Scientist: The target is a DUF6922 domain-containing protein from Candidatus Roizmanbacteria: MPNSLPLGFQKYFWDTDLKIINPKKNAVYVVERLLEWGDAKTIHWLENAYGRTYLKKIIIKTRRLSPKSANFYAHFYLINPKRILCLQKGFPQKQRTIWNRWVN

The starting antibody Fv, numbered sequentially along its heavy (HC) and light (LC) chains, is: VH: EVKLVESEGGLVQPGSSMKFSCTASGFKIENNGNAWVRQVPGKGLEWVANIYRIEGSVDYLDSLKSRFIISRDNAKNILYLQMSSLKSEDTATYYCARIGYSRTLDYWGQGTTLTVSS VL: DIVMTQSQKFMSTSVGDRVSVTCKASQNVIGYLAWYQQKPGQSPKALIYSASSRASGVPDRFTGSGSGTDFTLTINNVQSEDLAYFCQQTRANDYTFGGGTKLEIK

A model of the two together, with the target as the first chain:
Amino acid sequence: MPNSLPLGFQKYFWDTDLKIINPKKNAVYVVERLLEWGDAKTIHWLENAYGRTYLKKIIIKTRRLSPKSANFYAHFYLINPKRILCLQKGFPQKQRTIWNRWVN
Amino acid sequence: EVKLVESEGGLVQPGSSMKFSCTASGFKIENNGNAWVRQVPGKGLEWVANIYRIEGSVDYLDSLKSRFIISRDNAKNILYLQMSSLKSEDTATYYCARIGYSRTLDYWGQGTTLTVSS
Amino acid sequence: DIVMTQSQKFMSTSVGDRVSVTCKASQNVIGYLAWYQQKPGQSPKALIYSASSRASGVPDRFTGSGSGTDFTLTINNVQSEDLAYFCQQTRANDYTFGGGTKLEIK
């Protein structure tokens, strides 16, 4: 598989070498990471790579978005916040305390 | 120079199938999202489908997704639209286009006309 | 589903005039709005993306403005062709277009 992640995205993937990430096989991992930690350029890349329908599907089902990010994408993509798992009452936030191991 | 050229159009009967191709030059279709848009005579433009860089990633207008298939051949640099169970309301000029910044269609083909008539 | 309305289907004008083509969205599109020009017998050409950014090679006599639900394409120094202008929202996944506005140049 050709390398399809821009080299400037390495900073978002502190736990693995960018060159071994397959954007198709590892799509959920790539999308979740870039949605939470990326910027406007990464969102543009995601939309061009996966399309908005797939991104919305991930936003709805993911367990890995902070409430701040999830609320932003709910507004941005016109998603009913009640459909987003990370925004439901009682959703455990412990998965969002796993933080950057590559900052070393 | 970026250029998109659709295959020849046609006149077909209702219930028929048709496949359009769109040959791209000046860029590789695998590096961009691409779209099909149609223009009904005397009416405006209607988005049909998008195909994205990651294999298998496509979006369709909901009313068309059961009958239309967007695909591509990266080696030949060709975008396709396969249309089945054609109806008179599918009569339109069909354009292929490249998806640019903010999902704006930055380059368009010259268009090809499908007429579905009994 | 976002409906895009261009309330004026036809506008009379003269070469050299300044005209404004309007586009209204049924829901807030946050500036995810594109404008296209279509000459008779030709395919559309992108003019404006993100409400106000000119596409490559588009002269500065074309100006996009507005936000939210109300958008305007301003055309300075109108040229001598009958031309049609379409808006498109790119916020929602239906990517809907306005019905178009045709300039009638006298």
């Amino acid at each position: 598989m050709p390398n399809s992640l821009p080299l400037g995205f390495q900073k978002y993937f502190w736990d693995t070498d960018l060159k071994i990430i397959n954007p198709k096989k590892n799509a959920v991992y790539v999308v979740e990471r870039l949605l939470e930690w990326g910027d406007a350029k990464t969102i543009h890349w995601l939309e061009n790579a996966y399309g908005r329908t797939y991104l919305k599907k991930i936003i709805i089902k993911t367990r890995r978005l902070s409430p701040k990010s999830a609320n932003f994408y709910a507004h941005f993509y016109l998603i009913n916040p009640k459909r987003i798992l990370c925004l439901q009452k009682g959703f455990p936030q412990k998965q969002r305390t796993i933080w950057n191991r590559w900052v070393n | 120079e970026v250029k998109l050229v659709e295959s020849e159009g046609g006149l077909v009967q209702p219930g028929s199938s048709m496949k359009f191709s769109c040959t791209a030059s000046g860029f590789k279709i695998e590096n961009n999202g691409n779209a099909w848009v149609r223009q009904v005579p005397g009416k405006g433009l209607e988005w049909v489908a998008n195909i994205y860089r990651i294999e298998g990633s496509v979006d369709y207008l909901d009313s068309l997704k059961s009958r239309f298939i967007i695909s591509r051949d990266n080696a030949k640099n060709i975008l396709y639209l396969q249309m089945s169970s054609l109806k008179s309301e599918d009569t339109a000029t069909y354009y292929c286009a490249r998806i640019g910044y903010s999902r704006t269609l930055d380059y368009w083909g010259q268009g090809t006309t499908l007429t579905v008539s009994s | 589903d976002i409906v895009m309305t261009q309330s004026q289907k036809f506008m009379s004008t003269s070469v050299g005039d300044r005209v404004s083509v309007t586009c209204k969205a049924s829901q807030n599109v946050i500036g995810y709005l594109a404008w296209y020009q279509q000459k008779p017998g030709q395919s559309p050409k992108a003019l404006i993306y993100s409400a106000s950014s000119r596409a490559s090679g588009v002269p500065d006599r074309f100006t996009g403005s507005g936000s939210g639900t109300d958008f305007t394409l301003t055309i300075n120094n109108v040229q001598s062709e009958d031309l049609a202008y379409f808006c498109q929202q790119t916020r929602a996944n239906d990517y809907t277009f306005g019905g178009g506005t045709k300039l009638e140049i006298k």

Colleague: Every structure and binding effect here is a computed estimate, presumably reasonable, but not a measurement.

Scientist: What happens to binding with HC isoleucine 54 to phenylalanine, HC glycine 100 to arginine and LC asparagine 93 to aspartate?

Colleague: It probably improves, making this mutant the best design so far. In CDR-H2, Phe54 keeps isoleucine's contacts with target Lys24, Ala49 and Tyr50 and adds Asn3, Pro23 and Trp45. In CDR-L3, Asn93 only rested against target Arg52, whereas Asp93 forms salt bridges with Arg52 and Lys56. HC Arg100 finds no stable partner. Broader packing and charge pairing may both help, but their effects can't be separated here.

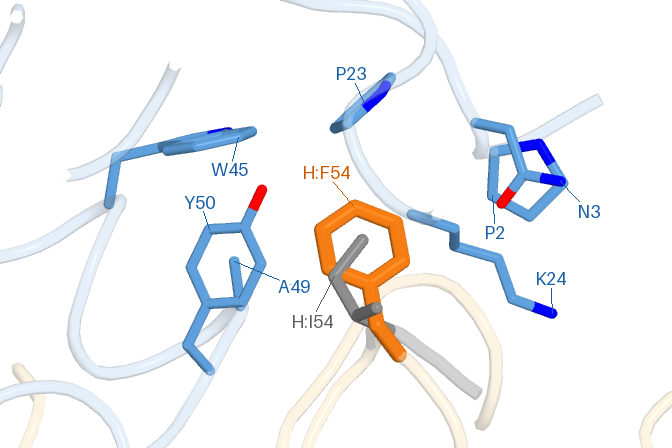
HC isoleucine 54 (gray) to phenylalanine (orange), with target residues including Pro23, Trp45 and Tyr50 in blue. These views use one predicted model apiece and draw its polar contacts as dashes; the description keeps to bonds found in a majority of the models.

Scientist: True or false: HC asparagine 31 to leucine, arginine 53 to lysine and aspartate 59 to serine would boost affinity.

Colleague: False; predicted affinity falls sharply. Beforehand, HC Arg53 hydrogen-bonds to target Pro2 and Asn48, HC Asp59 bonds to target Arg52 and Thr53, and HC Asn31 grazes target Pro2. The mutant can't be placed reliably on the target, so the cause is unclear.

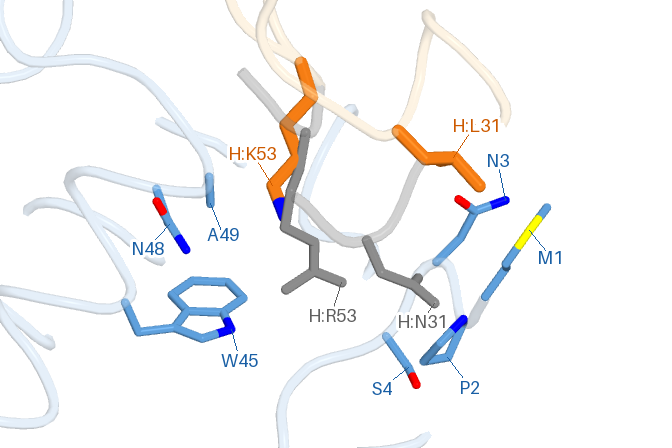
HC arginine 53 to lysine and asparagine 31 to leucine, near target Pro2, Trp45 and Asn48.

Scientist: Does HC glutamate 55 to leucine leave affinity intact?

Colleague: Predicted affinity actually increases, and this becomes the best design so far. HC Glu55 has no lasting contact, while leucine nestles against target Lys24, Ala27, Tyr50 and Tyr54. Their rings, methyl group and lysine's hydrocarbon stem plausibly suit a nonpolar side chain better than a carboxylate.

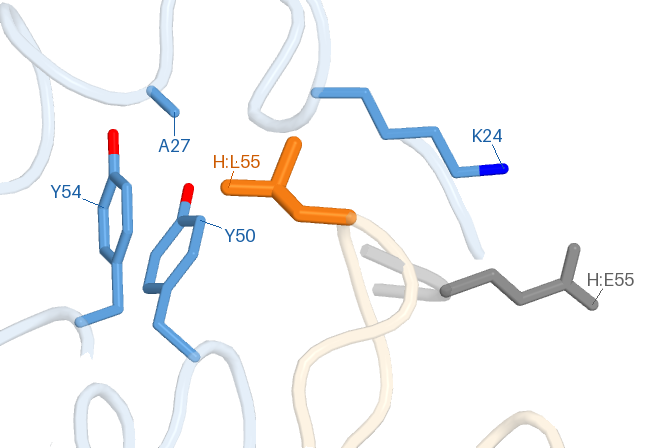
HC glutamate 55 to leucine, with target Lys24, Ala27, Tyr50 and Tyr54.

Scientist: What happens with HC glycine 33 to alanine, arginine 53 to histidine and phenylalanine 54 to serine?

Colleague: Binding probably stays level, so the mutant isn't kept. In CDR-H1, Ala33 trades a backbone hydrogen bond to target Asn48 for packing. HC Ser54 loses target Lys24 and Trp45, but HC His53 picks up Trp45, perhaps compensating. Both positions keep their backbone bonds to the target.

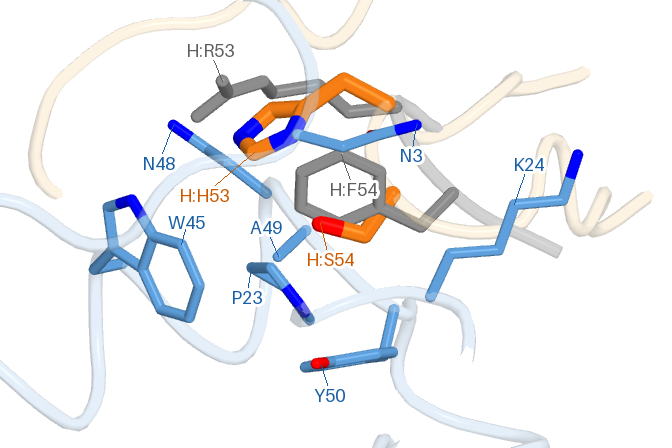
HC phenylalanine 54 to serine and arginine 53 to histidine, near target Trp45, Asn48 and Ala49.

Scientist: True or false: HC tyrosine 52 to tryptophan, with LC tyrosine 32 to phenylalanine and tyrosine 95 to lysine, would raise affinity.

Colleague: False; it is expected to go down. HC Trp52 loses target Glu47, LC Lys95 gives up tyrosine's packing against target Arg52, and LC Phe32 still meets target Phe76. Lysine may be unwelcome near arginine's positive charge, though this mutant doesn't isolate it.

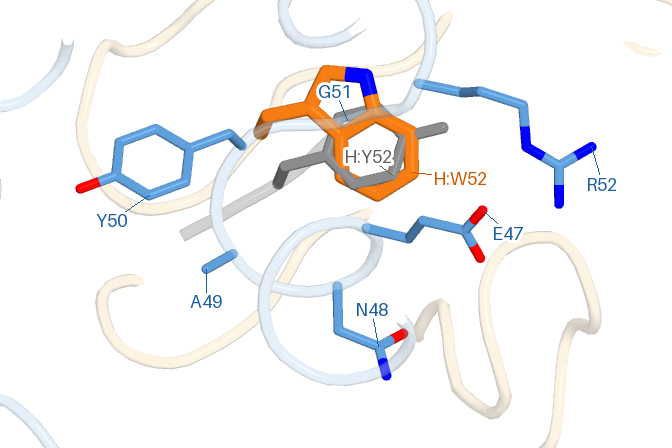
HC tyrosine 52 to tryptophan, beside target Glu47 through Arg52.

Scientist: Is affinity intact after HC glutamate 30 to asparagine, phenylalanine 54 to leucine and valine 58 to aspartate?

Colleague: No, modelled affinity drops steeply. HC Leu54 loses target Lys24 and Trp45, and neighbouring HC Leu55 loses target Lys24 and Ala27. HC positions 30 and 58 hardly reach the target before or after. Looser packing across CDR-H2 may be responsible.

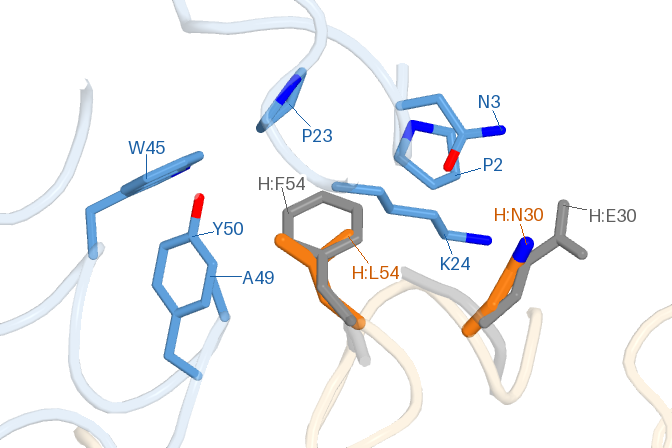
HC phenylalanine 54 to leucine and glutamate 30 to asparagine, near target Pro2, Lys24 and Trp45.

Scientist: How does binding respond to HC asparagine 31 to histidine, HC leucine 55 to phenylalanine and LC aspartate 93 to tyrosine?

Colleague: It probably deteriorates. HC Phe55 meets the same residues as leucine, and HC His31 makes no steady contact. LC Tyr93 gains target Leu78 and a backbone bond to Arg52, but forfeits the salt bridges, a plausible source of the loss.

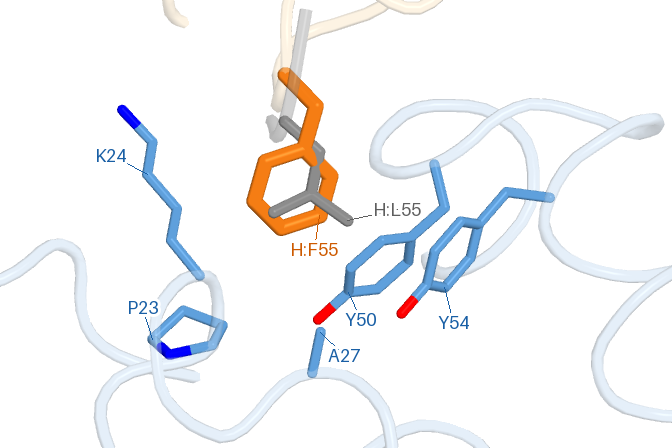
HC leucine 55 to phenylalanine, with target Lys24, Ala27, Tyr50 and Tyr54.

Scientist: True or false: LC aspartate 93 to valine alone would boost affinity.

Colleague: False; computed affinity goes down. Valine touches target Arg52 but can't pair with its charge or that of Lys56, and LC Tyr95 also loses target Arg52. This suggests that the carboxylate matters at this basic patch.

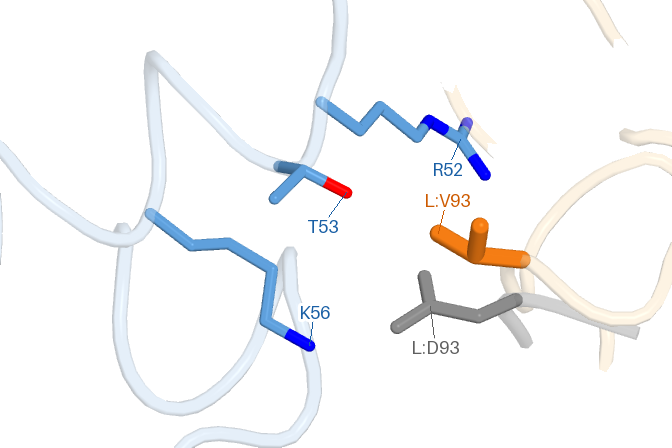
LC aspartate 93 to valine, with target Arg52, Thr53 and Lys56.

Scientist: Does HC tyrosine 52 to tryptophan by itself preserve affinity?

Colleague: No, predicted affinity drops greatly. Tryptophan covers the same target residues, Glu47, Asn48, Tyr50 and Gly51, so its own contacts don't explain the drop. However, HC Ser57 loses packing against target Tyr50, and HC Asp59 its bond to the target Arg52 backbone. The bulkier ring may disturb its neighbours.

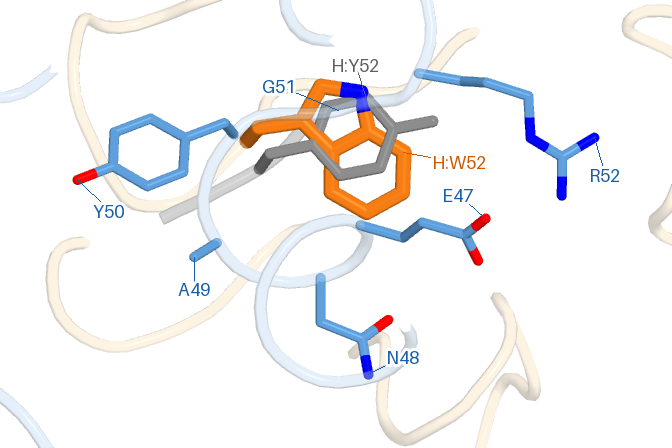
HC tyrosine 52 to tryptophan, with target Glu47, Asn48, Tyr50 and Gly51.

Scientist: What happens with HC serine 57 to threonine?

Colleague: Binding probably stays level, and serine remains. Both residues hydrogen-bond to the target Tyr50 backbone, while packing shifts from target Tyr50 to Tyr54. Either small hydroxyl side chain seems to serve.

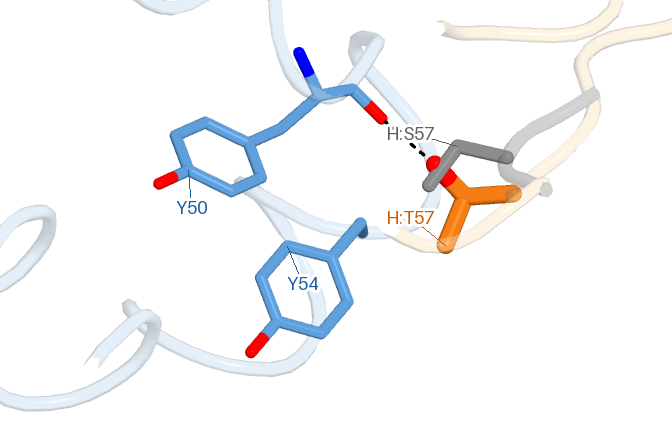
HC serine 57 to threonine, with target Tyr50 and Tyr54.

Scientist: True or false: HC arginine 103 to glycine, with LC arginine 91 to tyrosine and alanine 92 to serine, would strengthen binding.

Colleague: False; predicted binding is far weaker. In CDR-H3, Gly103 gains a backbone bond to target Asn48 but removes both a salt bridge to Glu47 and a like charge near Arg52. LC Tyr91 meets target Phe76, losing arginine's bond to the His75 backbone and its contact with Leu78. LC Ser92 adds a backbone bond to target Arg52. No single replacement can be blamed.

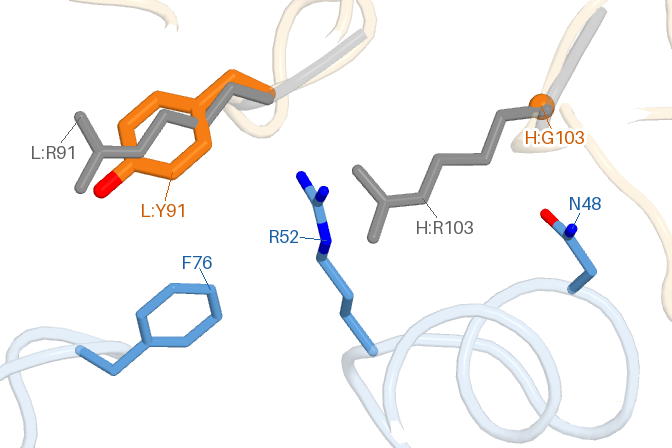
LC arginine 91 to tyrosine and HC arginine 103 to glycine, near target Asn48, Arg52 and Phe76, with the old binder overlaid on the new pose.

Scientist: Does affinity survive HC tyrosine 52 to phenylalanine, phenylalanine 54 to tyrosine and aspartate 59 to glutamine?

Colleague: No, it is predicted to plunge. HC Tyr54 keeps its packing and adds a bond to the target Pro2 backbone. But HC Phe52 loses target Glu47, and HC Gln59 lacks aspartate's hydrogen bonds to target Thr53 and the Arg52 backbone. Those losses may outweigh the gain.

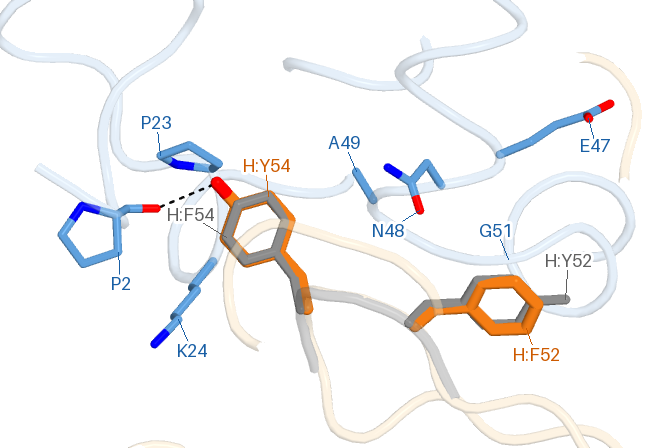
HC phenylalanine 54 to tyrosine and tyrosine 52 to phenylalanine, near target Pro2, Glu47 and Ala49.

Scientist: What does LC tyrosine 32 to tryptophan do to binding?

Colleague: It probably stays level, so tyrosine is retained. The larger ring in CDR-L1 keeps target Phe76 and also reaches His44, with no evident benefit.

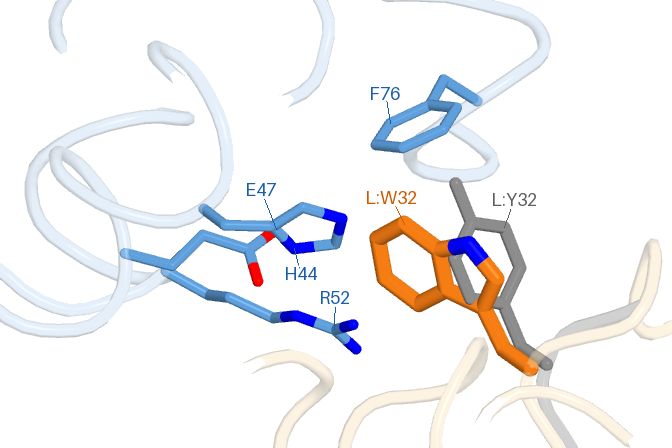
LC tyrosine 32 to tryptophan, near target His44 and Phe76.

Scientist: True or false: HC glutamate 30 to serine, with LC arginine 91 to tyrosine and alanine 92 to serine, would boost affinity.

Colleague: False; modelled affinity declines. HC position 30 loses only a glancing contact with target Pro2, and LC Ser92 again bonds to target Arg52. LC Tyr91 again loses target His75 and Leu78, which casts suspicion on the LC pair without separating them.

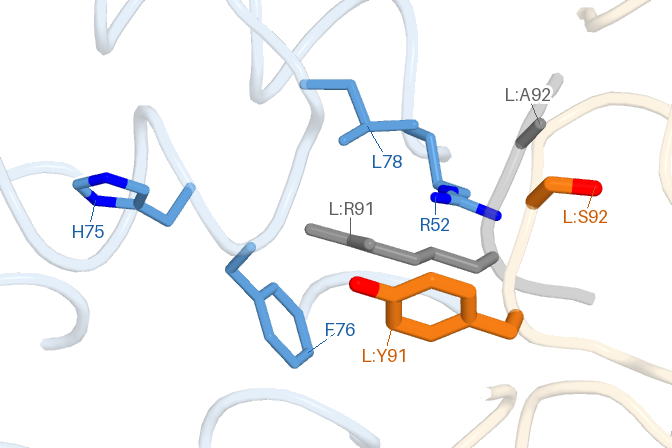
LC arginine 91 to tyrosine and alanine 92 to serine, near target Arg52, His75 and Leu78.

Scientist: Is affinity intact with HC glycine 33 to leucine, HC phenylalanine 54 to isoleucine and LC arginine 91 to leucine?

Colleague: No, a large drop is predicted. HC Ile54 keeps phenylalanine's partners, but HC Leu33 only brushes target Asn48, losing glycine's backbone bond, and LC Leu91 loses target His75 and Leu78. Leucine may be too bulky at HC 33, and its side chain can't donate arginine's hydrogen bond at LC 91.

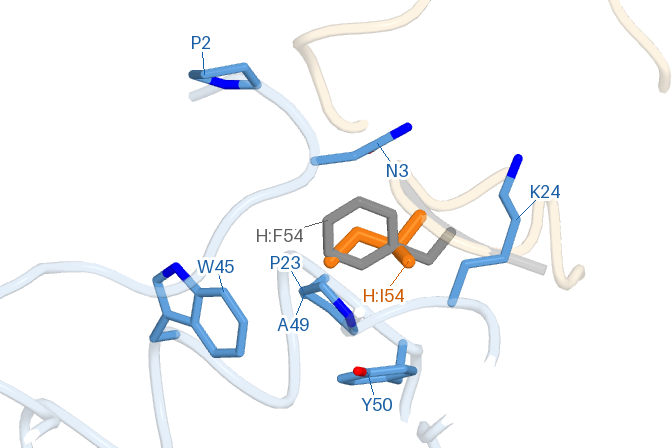
HC phenylalanine 54 to isoleucine, near target Pro23, Trp45 and Tyr50.

Scientist: What happens with HC asparagine 31 to aspartate, glycine 33 to alanine and arginine 103 to glycine?

Colleague: Binding probably improves, and this is now the best design so far. HC Ala33 packs against target Asn48 instead of hydrogen-bonding, and HC Asp31 just grazes target Pro2. HC Gly103 gives up the salt bridge to target Glu47 but may relieve repulsion from Arg52. HC Ala33 and Gly103 each appear in earlier mutants that don't improve, so credit belongs to the combination.

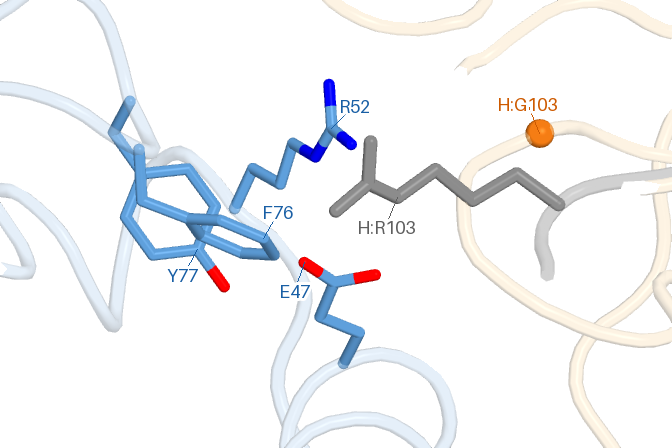
HC arginine 103 to glycine, near target Glu47 and Arg52.

Scientist: True or false: HC tyrosine 52 to histidine, HC phenylalanine 54 to methionine and LC arginine 91 to isoleucine would raise affinity.

Colleague: False; computed affinity falls a long way. HC Met54 keeps most of the packing, and HC His52 swaps packing against target Glu47 and Asn48 for bonds to their backbones. LC Ile91 loses target His75 and Leu78, and LC Asp93 its salt bridge to target Arg52. Either chain could contribute.

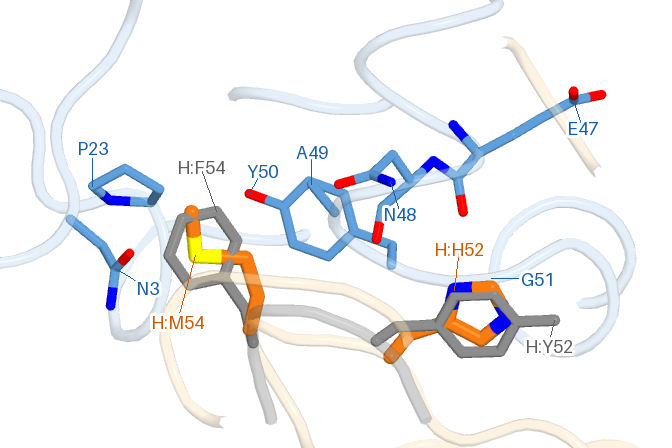
HC phenylalanine 54 to methionine and tyrosine 52 to histidine, near target Pro23, Glu47 and Asn48.

Scientist: Does HC aspartate 59 to tyrosine leave affinity intact?

Colleague: No, predicted affinity drops sharply. Tyrosine loses the hydrogen bond to target Thr53 and finds no substitute, while HC Arg53 and Ser57 lose bonds to target Asn48 and Tyr50, respectively. The short carboxylate seems to help seat the whole loop.

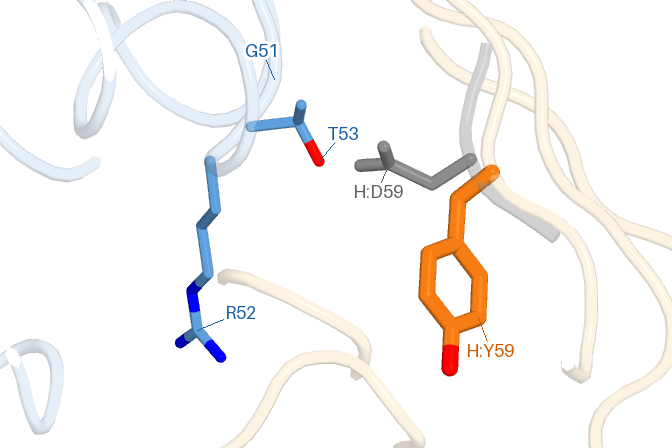
HC aspartate 59 to tyrosine, with target Gly51, Arg52 and Thr53.

Scientist: Which design is best overall?

Colleague: The one carrying HC Asp31, Ala33, Phe54, Leu55, Arg100 and Gly103 with LC Asp93. It is predicted to bind far better than the start, with a confidently modelled interface: VH: EVKLVESEGGLVQPGSSMKFSCTASGFKIEDNANAWVRQVPGKGLEWVANIYRFLGSVDYLDSLKSRFIISRDNAKNILYLQMSSLKSEDTATYYCARIRYSGTLDYWGQGTTLTVSS VL: DIVMTQSQKFMSTSVGDRVSVTCKASQNVIGYLAWYQQKPGQSPKALIYSASSRASGVPDRFTGSGSGTDFTLTINNVQSEDLAYFCQQTRADDYTFGGGTKLEIK

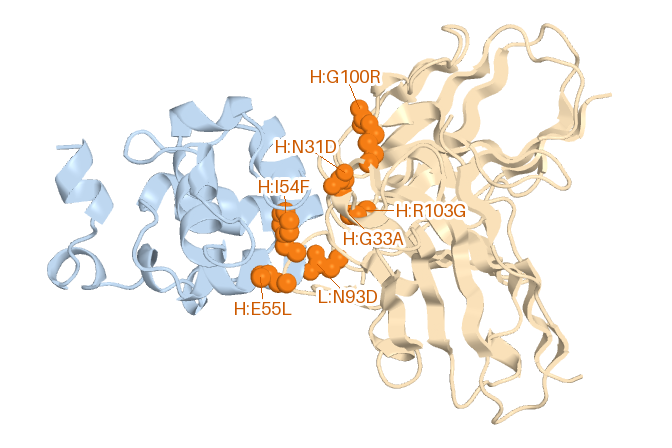
The whole final complex, with the target pale blue, the binder pale orange and side chains that differ from the start as orange spheres.

Scientist: What does this target want from a binder?

Colleague: The predictions favor CDR-H2 lying along target Glu47 to Thr53, with HC positions 53 and 54 bonding backbone to backbone. They prefer tyrosine at HC 52, nonpolar leucine at HC 55 against target Ala27, Tyr50 and Tyr54, and aspartate at HC 59 for target Thr53. HC 57 accepts serine or threonine. HC Phe54 packs broadly, though serine is tolerated in one combination.

Around target Arg52 and Lys56, they favor a negative charge at LC 93. On less direct evidence, they also favor LC Tyr95 against target Arg52, LC Arg91 reaching target His75 and Leu78, and a small residue at HC 33. Tyrosine or tryptophan at LC 32 covers target Phe76.

They argue against tryptophan at HC 52, removing the carboxylate at HC 59 or LC 93, and probably replacing LC Arg91. A bigger ring that keeps or adds contacts does not necessarily improve predicted binding.